# Nanobody mutations against an Alkalicoccobacillus NUDIX protein

The target is a NUDIX domain-containing protein from Alkalicoccobacillus.

Target sequence: MSSSFRVRAGAFIIQDDAILLIKYQDESGFHYNLPGGGIHFEESLDEALKRELKEEASVDVIVGGLAFVYEYLPHLNESRYGDCPSLQFIFKCRIMDDQKPELPANPDPYQIGVVWMPLCQLSQIKLYPNLSTHLIIHAKTPKYIPYIKEQDIQ

Starting nanobody, numbered sequentially: DVQLVESGGGLVQAGGSLRLSCAASGFTFSSYIMYWGRQAPGKGREWVSGIGPKGPSPAYASSVKGRFTISRDNAKNTLYLQMNNLKPEDTALYYCARAFGPSPSLSDFYWGQGTQVTVSS

Backbone model:
């Protein structure tokens, strides 16, 4: 029996009390993700972040320290985010050389935007995974690196 | 296990047409966004087209818009790509893909084995 388990990297980028998010629109409406994605074979987590930020937001980044880890377990979430379990490592990142994030020439499927979302608005959007509370807490108290289980997400 | 099996590739002259098929199994096909991607020799994998679970509102990469048509038959668990007015630049290994969840990115897909499309000038 083969198993499928994914390792993902995500970017936590804050400027002026706003967080950088990727905006999608599909048949279900709008939703948002942290920039990032699954690692490739023989790719480090920071290499994956640099690749994903260039691909999704047209920026180069410096990868900093780990902010938190999220474990997605489909059987505990009615497969809301798909049927593949994952560990997502969220790193603080900084945009290089005052570059401006923008929609790439070849965006990811159904990607319609790259946006700065004010932290005070995070609880009012569909963020996948729903990490709004943890993102806000980490922005205020960055030394704590929580391990966030699926059952810890509201 | 998720399985995606592509077919219908081949050699075709520029200006010609091909229809690709992807047989899906191991998941509830009608619940997922489905995609076609491709990888040309010496290049990275890129997305080509996507289609929602019910079939409305397909998306296309700018390089294929107006020439390619994605469709699906949920009763047969099959995804299709009709490729018209093919160009040598369309030469690639074409992959069927399913997103892991509602937040699609190319690194978050289940990919098939691929079917080769070769367009001669």
């Amino acid at each position: 029996m083969s198993s499928s388990f994914r390792v993902r990297a995500g970017a936590f980028i804050i400027q002026d009390d706003a967080i950088l998010l990727i905006k999608y629109q599909d048949e279900s409406g709008f939703h948002y993700n942290l920039p990032g994605g699954g690692i490739h074979f023989e790719e480090s987590l920071d290499e994956a972040l640099k690749r994903e930020l260039k691909e999704e937001a047209s920026v180069d980044v410096i990868v900093g320290g780990l902010a938190f880890v999220y474990e997605y377990l489909p059987h505990l979430n009615e497969s809301r985010y798909g049927d593949c379990p994952s560990l997502q490592f969220i790193f603080k990142c900084r945009i290089m050389d005052d570059q401006k994030p923008e929609l790439p020439a070849n965006p990811d499927p159904y990607q319609i935007g790259v946006v700065w979302m004010p932290l005070c608005q995070l609880s009012q959007i569909k963020l996948y995974p729903n990490l709004s509370t943890h993102l806000i807490i980490h922005a205020k108290t960055p030394k704590y690196i929580p391990y966030i289980k699926e059952q810890d997400i509201q | 296990d998720v399985q995606l099996v592509e077919s219908g590739g081949g050699l075709v002259q520029a200006g010609g047409s091909l229809r690709l098929s992807c047989a899906a199994s191991g998941f509830t096909f009608s619940s997922y966004i489905m995609y076609w991607g491709r990888q040309a020799p010496g290049k990275g994998r890129e997305w080509v087209s996507g289609i929602g679970p019910k079939g409305p509102s397909p998306a296309y990469a700018s390089s294929v818009k107006g020439r390619f048509t994605i469709s699906r038959d949920n009763a047969k668990n099959t995804l299709y790509l009709q490729m018209n007015n093919l160009k040598p630049e369309d030469t690639a290994l074409y992959y069927c893909a399913r997103a892991f969840g509602p937040s699609p990115s190319l690194s978050d897909f289940y990919w098939g084995q691929g079917t080769q499309v070769t367009v001669s000038s």

The structures and binding effects described here, however plausible, are predictions rather than measurements.

## Step 1: G50L and P102T

In the starting nanobody, our first parent, the backbone of CDR2's Gly50 hydrogen-bonds to target Tyr110, while CDR3's Pro102 meets target His31, Tyr81 and Tyr128. Computed binding goes down sharply. The variant cannot be placed reliably, so contacts offer no explanation, though leucine may crowd a spot where glycine fits.

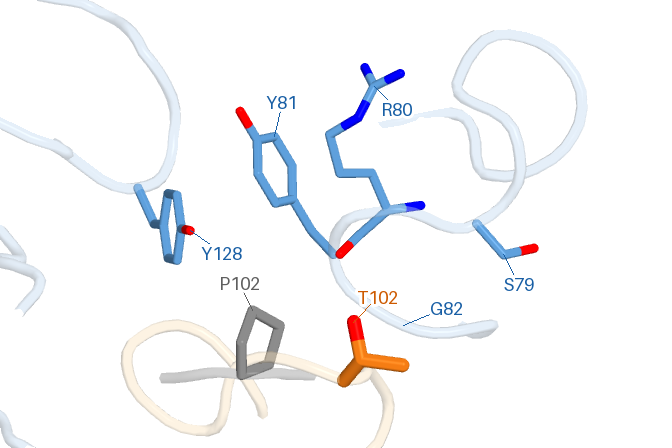
P102T overlaid on the parent's pose near target Tyr81 and Tyr128, with the old side chain gray, the new orange and target residues blue. These views use one predicted model apiece and draw its polar contacts as dashes; a bond that most other predictions lack is treated as absent in the text.

## Step 2: P102N and D108P

Both mutations fall in CDR3, where Pro102 rests against target Tyr81 and Tyr128, and binder Asp108 forms salt bridges with target Arg6 and Arg8. The pair is predicted to be neutral, so the parent stays. The tyrosine packing and salt bridges disappear, perhaps offset by gains elsewhere, including a hydrogen bond from binder Tyr35 to target Asp108.

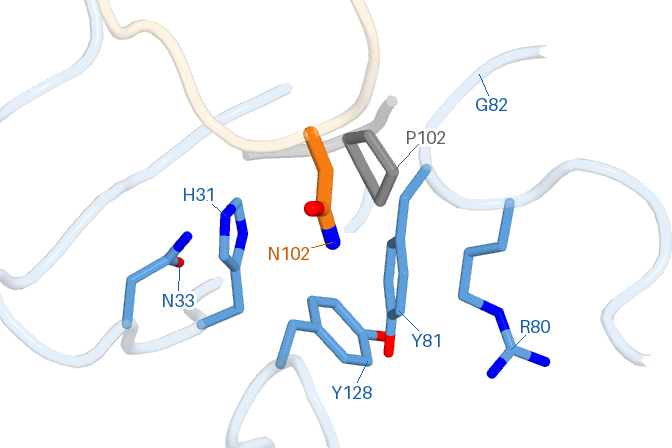
P102N near target His31, Arg80, Tyr81 and Tyr128.

## Step 3: D108Q and Y110R

Binder Asp108 gives up the charge that pairs with the target arginines, and binder Tyr110, which grazes target Asp83 and Cys84, becomes arginine. Computed binding holds level, and neither mutation is kept. Arg110 finds no lasting partner, but Gln108 hydrogen-bonds to the target backbone at Tyr81, Asp83 and Cys84, which may compensate for the salt bridges.

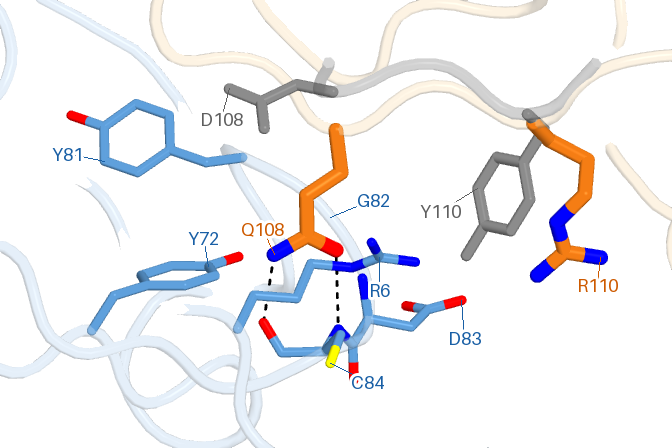
D108Q and Y110R near target Arg6, Asp83 and Cys84, with the parent overlaid on the new pose.

## Step 4: S57F and P104S

Ser57 in CDR2 only brushes target Tyr110, while Pro104 in CDR3 lies against target Tyr24. This variant is a better predicted binder and becomes the parent. Phe57 spreads across target Gln25, Asp26, Glu27 and Tyr110, and Ser104 hydrogen-bonds to the backbone of target Pro109. The ring plausibly covers surface that serine cannot reach, although either mutation could contribute.

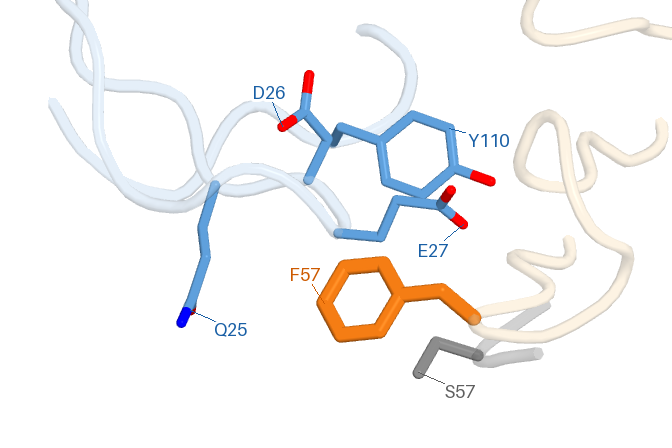
S57F beside target Gln25, Asp26, Glu27 and Tyr110.

## Step 5: I33N and G52R

Ile33 in CDR1 contacts target Asp26 and Tyr110; Gly52 in CDR2 hardly reaches target Glu27 and Tyr110. The predicted effect is neutral, leaving the parent in place. Asn33 loses most of that packing while Arg52 settles against the same patch, so loss and gain may cancel.

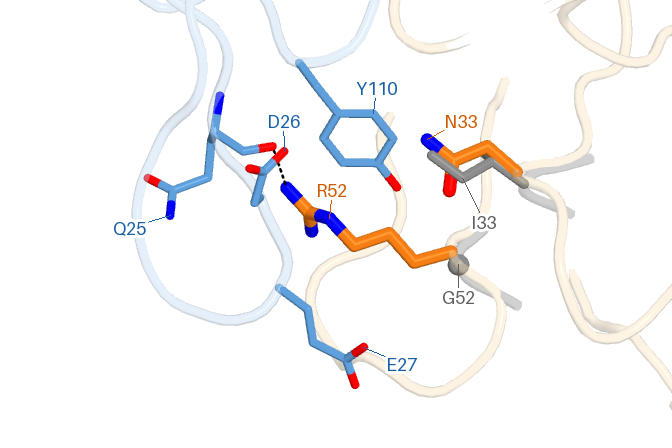
G52R and I33N near target Asp26, Glu27 and Tyr110.

## Step 6: G101I and P102M

In CDR3, Gly101 skims target Tyr81 and Gly82, and Pro102 leans on target Tyr81 and Tyr128. Replacing both is predicted to be deleterious. Met102 still reaches the tyrosines, but Ile101 adds little, and binder Tyr32 loses a hydrogen bond to target Asp83. Exchanging glycine and proline, each with unusual backbone preferences, may reshape the loop.

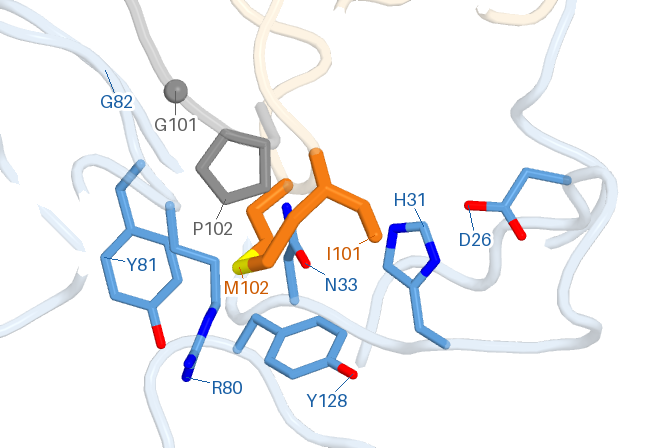
P102M and G101I near target Asn33, Tyr81 and Tyr128.

## Step 7: I51V and P56S

Within CDR2, Ile51 makes a backbone hydrogen bond to target Tyr110, and Pro56 has only glancing contact with target Glu27. Computed binding goes up, and both mutations carry forward. Val51 preserves its bond, while Ser56 and the backbone of binder Lys54 now hydrogen-bond to that glutamate. Serine offers a hydroxyl and a backbone NH that proline lacks, which probably suits the acidic partner.

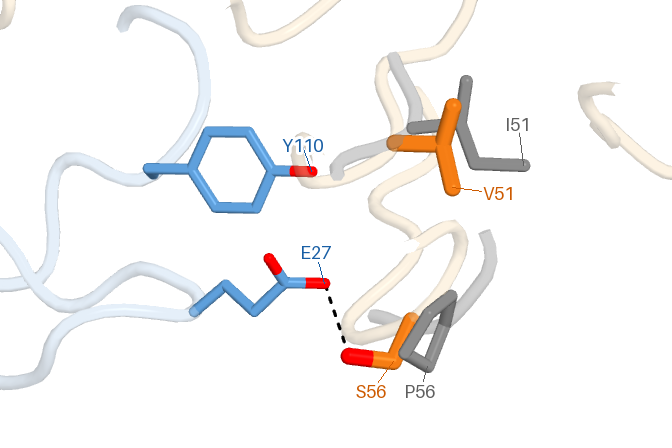
I51V and P56S with target Glu27 and Tyr110.

## Step 8: A59D and S107N

Ala59 in CDR2 touches target Tyr110, and Ser107 in CDR3 hydrogen-bonds to target Gly38 and Glu52. The result is a poorer predicted binder. Asp59 gains a bond to the target backbone, but Asn107 trades serine's partners for target Glu56, and binder Tyr32 loses its bonds to target Asp83. Asparagine may be too large for serine's niche.

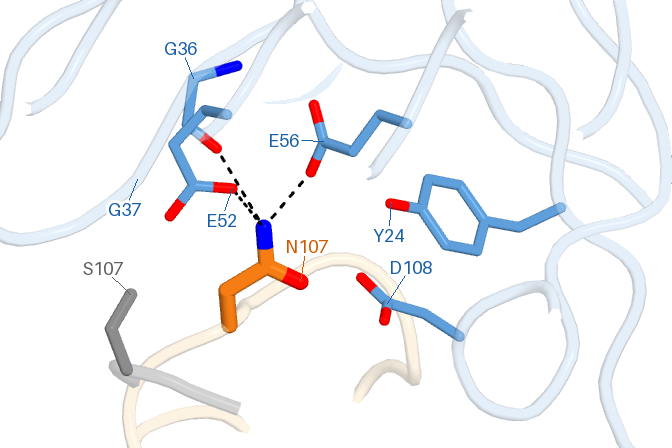
S107N near target Glu52 and Glu56, with the parent overlaid on the new pose.

## Step 9: F100I and S103G

CDR3's Phe100 sits against target Arg6 and Cys84, while Ser103 hydrogen-bonds to target Asn33. Computed binding is essentially unchanged, and the parent stays. Ile100 retains only the cysteine contact and Gly103 loses the bond, suggesting that neither missing interaction is critical.

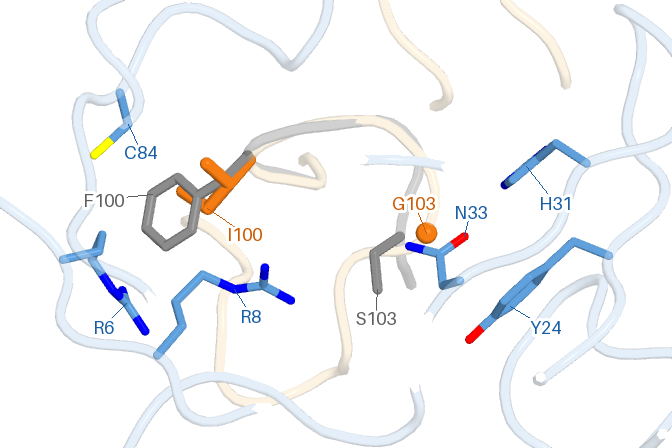
F100I and S103G near target Arg6, Asn33 and Cys84.

## Step 10: F57N and S104A

Binder Phe57 covers target Gln25 through Glu27 and Tyr110, and binder Ser104 bonds to target Pro109. Here the predicted effect is negative. Asn57 keeps a backbone bond but packs against only target Glu27, while Ala104 shifts to target Tyr24. Lost aromatic coverage is a likely cause, possibly alongside the missing hydroxyl.

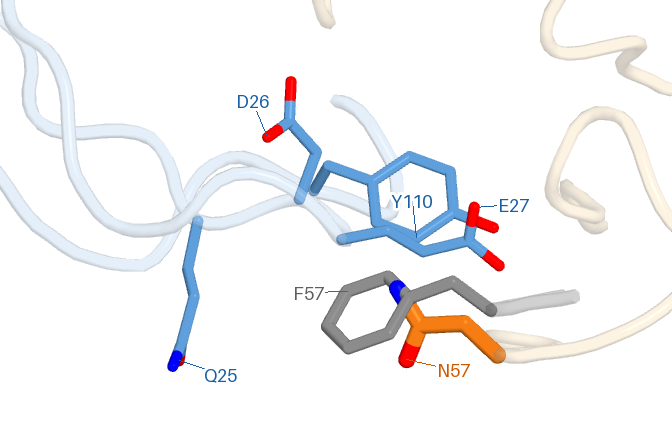
F57N beside target Gln25, Asp26, Glu27 and Tyr110.

## Step 11: F100Y and S104Y

Tyrosines replace binder Phe100, next to target Arg6 and Cys84, and binder Ser104, next to target Pro109. The pair is predicted to be beneficial, giving a new parent. Tyr100 keeps the same contacts. Tyr104 nestles among target Tyr24, Asp26, His31 and Tyr110 and hydrogen-bonds to the aspartate. A ring with a polar tip seems well matched to this partly aromatic, partly acidic patch, though its contribution is not isolated.

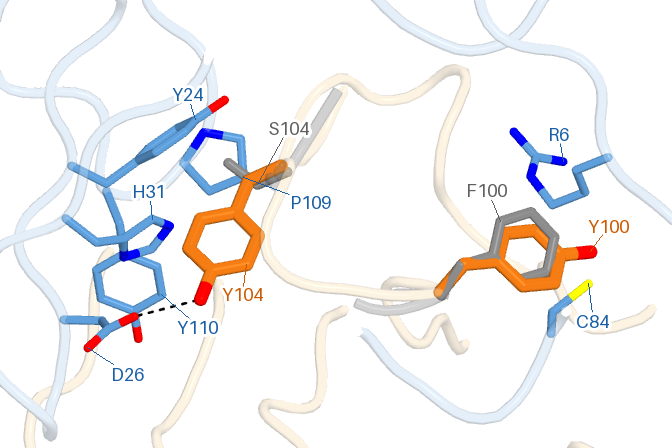
S104Y and F100Y with target Arg6, Tyr24, Asp26, His31 and Cys84.

## Step 12: F57N and Y104S

Binder Phe57 and Tyr104 both press against target Asp26 and Tyr110. With small polar residues in their places, computed binding goes down steeply. Asn57 covers little, and Ser104 scarcely reaches the target. The fall exceeds that of step 10, which also includes F57N, suggesting that Tyr104 matters in its own right.

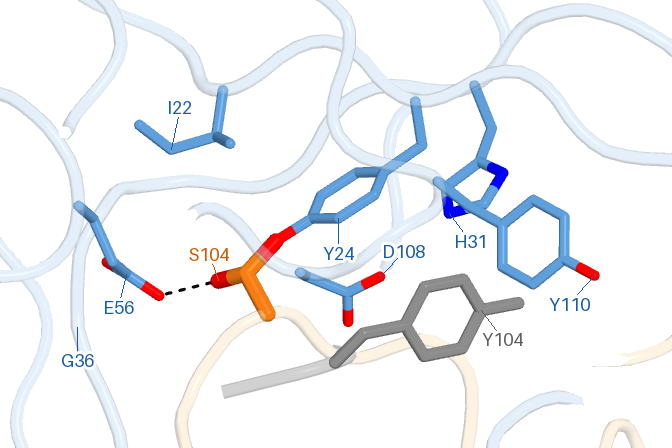
Y104S near target Tyr24, His31 and Tyr110.

## Step 13: G50A and Y104V

Binder Gly50 bonds through its backbone to target Tyr110, which also lines the patch around binder Tyr104. These mutations yield a poorer predicted binder. Ala50 swaps its bond for packing, and Val104 touches target Tyr24 and Asp108 without hydrogen bonding. Valine is probably too short to stand in for tyrosine, and alanine may disturb its neighbors.

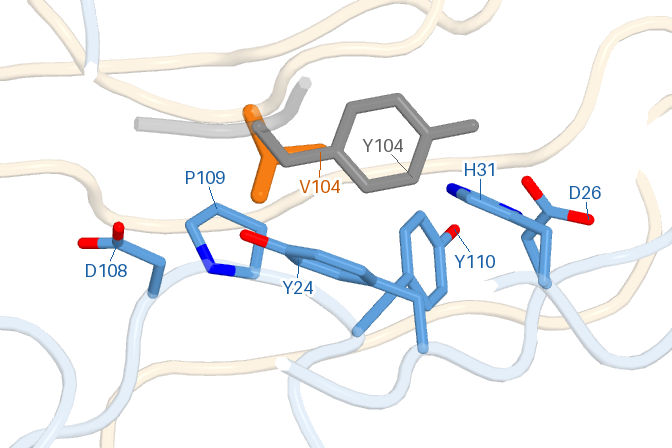
Y104V near target Tyr24, Asp26 and Asp108.

## Step 14: Y32S and G101T

Tyr32 in CDR1 hydrogen-bonds to target Asp83, whereas binder Gly101 only grazes target Tyr81 and Gly82. The predicted effect is strongly negative. Ser32 has no stable contact, Thr101 gains nothing, and binder Ser56 and Tyr104 lose backbone bonds. Serine likely cannot span tyrosine's distance, and threonine may strain CDR3.

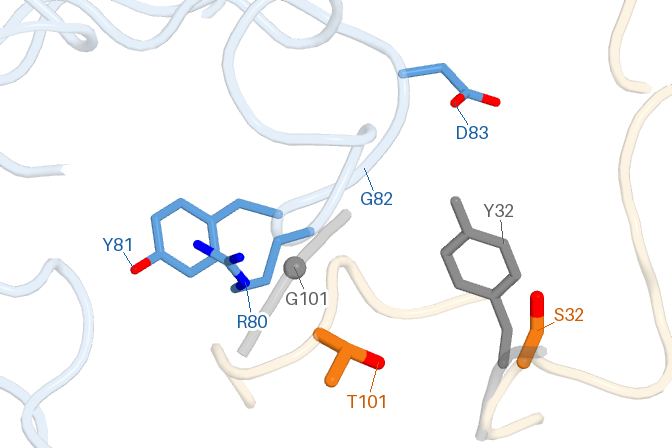
G101T and Y32S near target Tyr81, Gly82 and Asp83.

## Step 15: G101M and S105K

In CDR3, Gly101 lies at the edge of target Tyr81, and Ser105 hydrogen-bonds to target Glu52. This combination is predicted to be highly deleterious. Lys105 forms salt bridges with target Glu52, Glu55, Glu56 and Asp108, yet Met101 makes little contact, and binder Ile33, Trp47 and Ser103 all lose interactions. Accommodating the longer side chains may cost more than charge pairing returns.

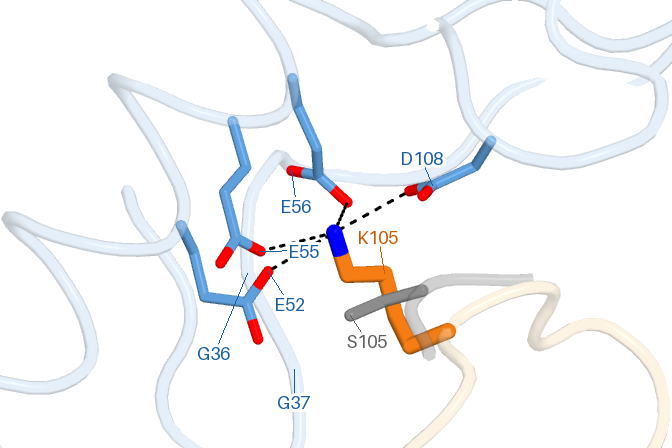
S105K among target Glu52, Glu55, Glu56 and Asp108.

## Step 16: F57L and R98L

Binder Phe57 spans target Gln25 through Glu27, and CDR3's Arg98 forms a salt bridge with target Asp83. Computed binding goes down. Leu57 keeps most of the ring's contacts but misses target Gln25, while Leu98 has no steady partner. Both the lost charge pair and the reduced coverage may contribute.

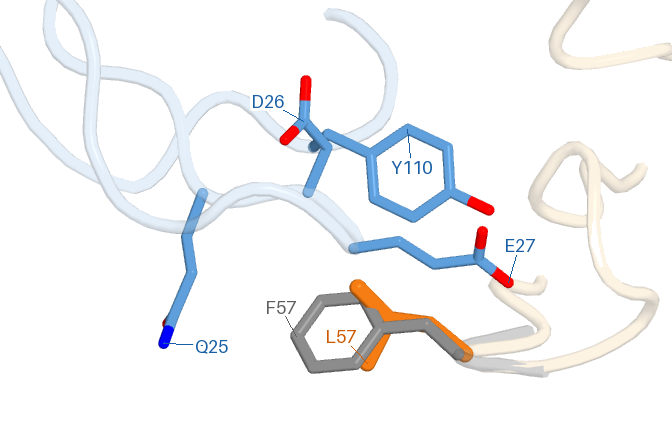
F57L beside target Gln25, Asp26, Glu27 and Tyr110.

## The best design and what the target wants

The step 11 variant ranks highest and is a far better predicted binder than the start. It carries I51V, P56S, S57F, F100Y and P104Y.

Final sequence: DVQLVESGGGLVQAGGSLRLSCAASGFTFSSYIMYWGRQAPGKGREWVSGVGPKGSFPAYASSVKGRFTISRDNAKNTLYLQMNNLKPEDTALYYCARAYGPSYSLSDFYWGQGTQVTVSS

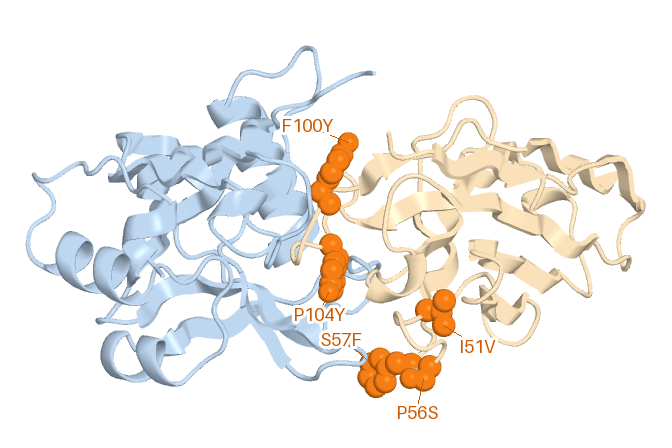
The final complex, with the target pale blue, the binder pale orange and side chains that differ from the start as orange spheres.

Because the mutations come in pairs, preferences at single positions are inferences. The predictions favor aromatic side chains around the target's Tyr24 to Glu27 stretch and Tyr110: phenylalanine at binder position 57 and tyrosine at 104. They also favor polar partners for the target's acidic loop residues, with binder Ser56 facing Glu27, and binder Tyr32 and Arg98 facing Asp83.

Elsewhere in the binder, the predictions favor staying small, with glycine at 50 and 101 and serine at 105 and 107, beside target Glu52. Binder positions 100, 103 and 108 appear more forgiving. The changes to avoid are shrinking the aromatics at 32, 57 and 104 and enlarging those glycines and serines, even when a bigger residue offers new salt bridges.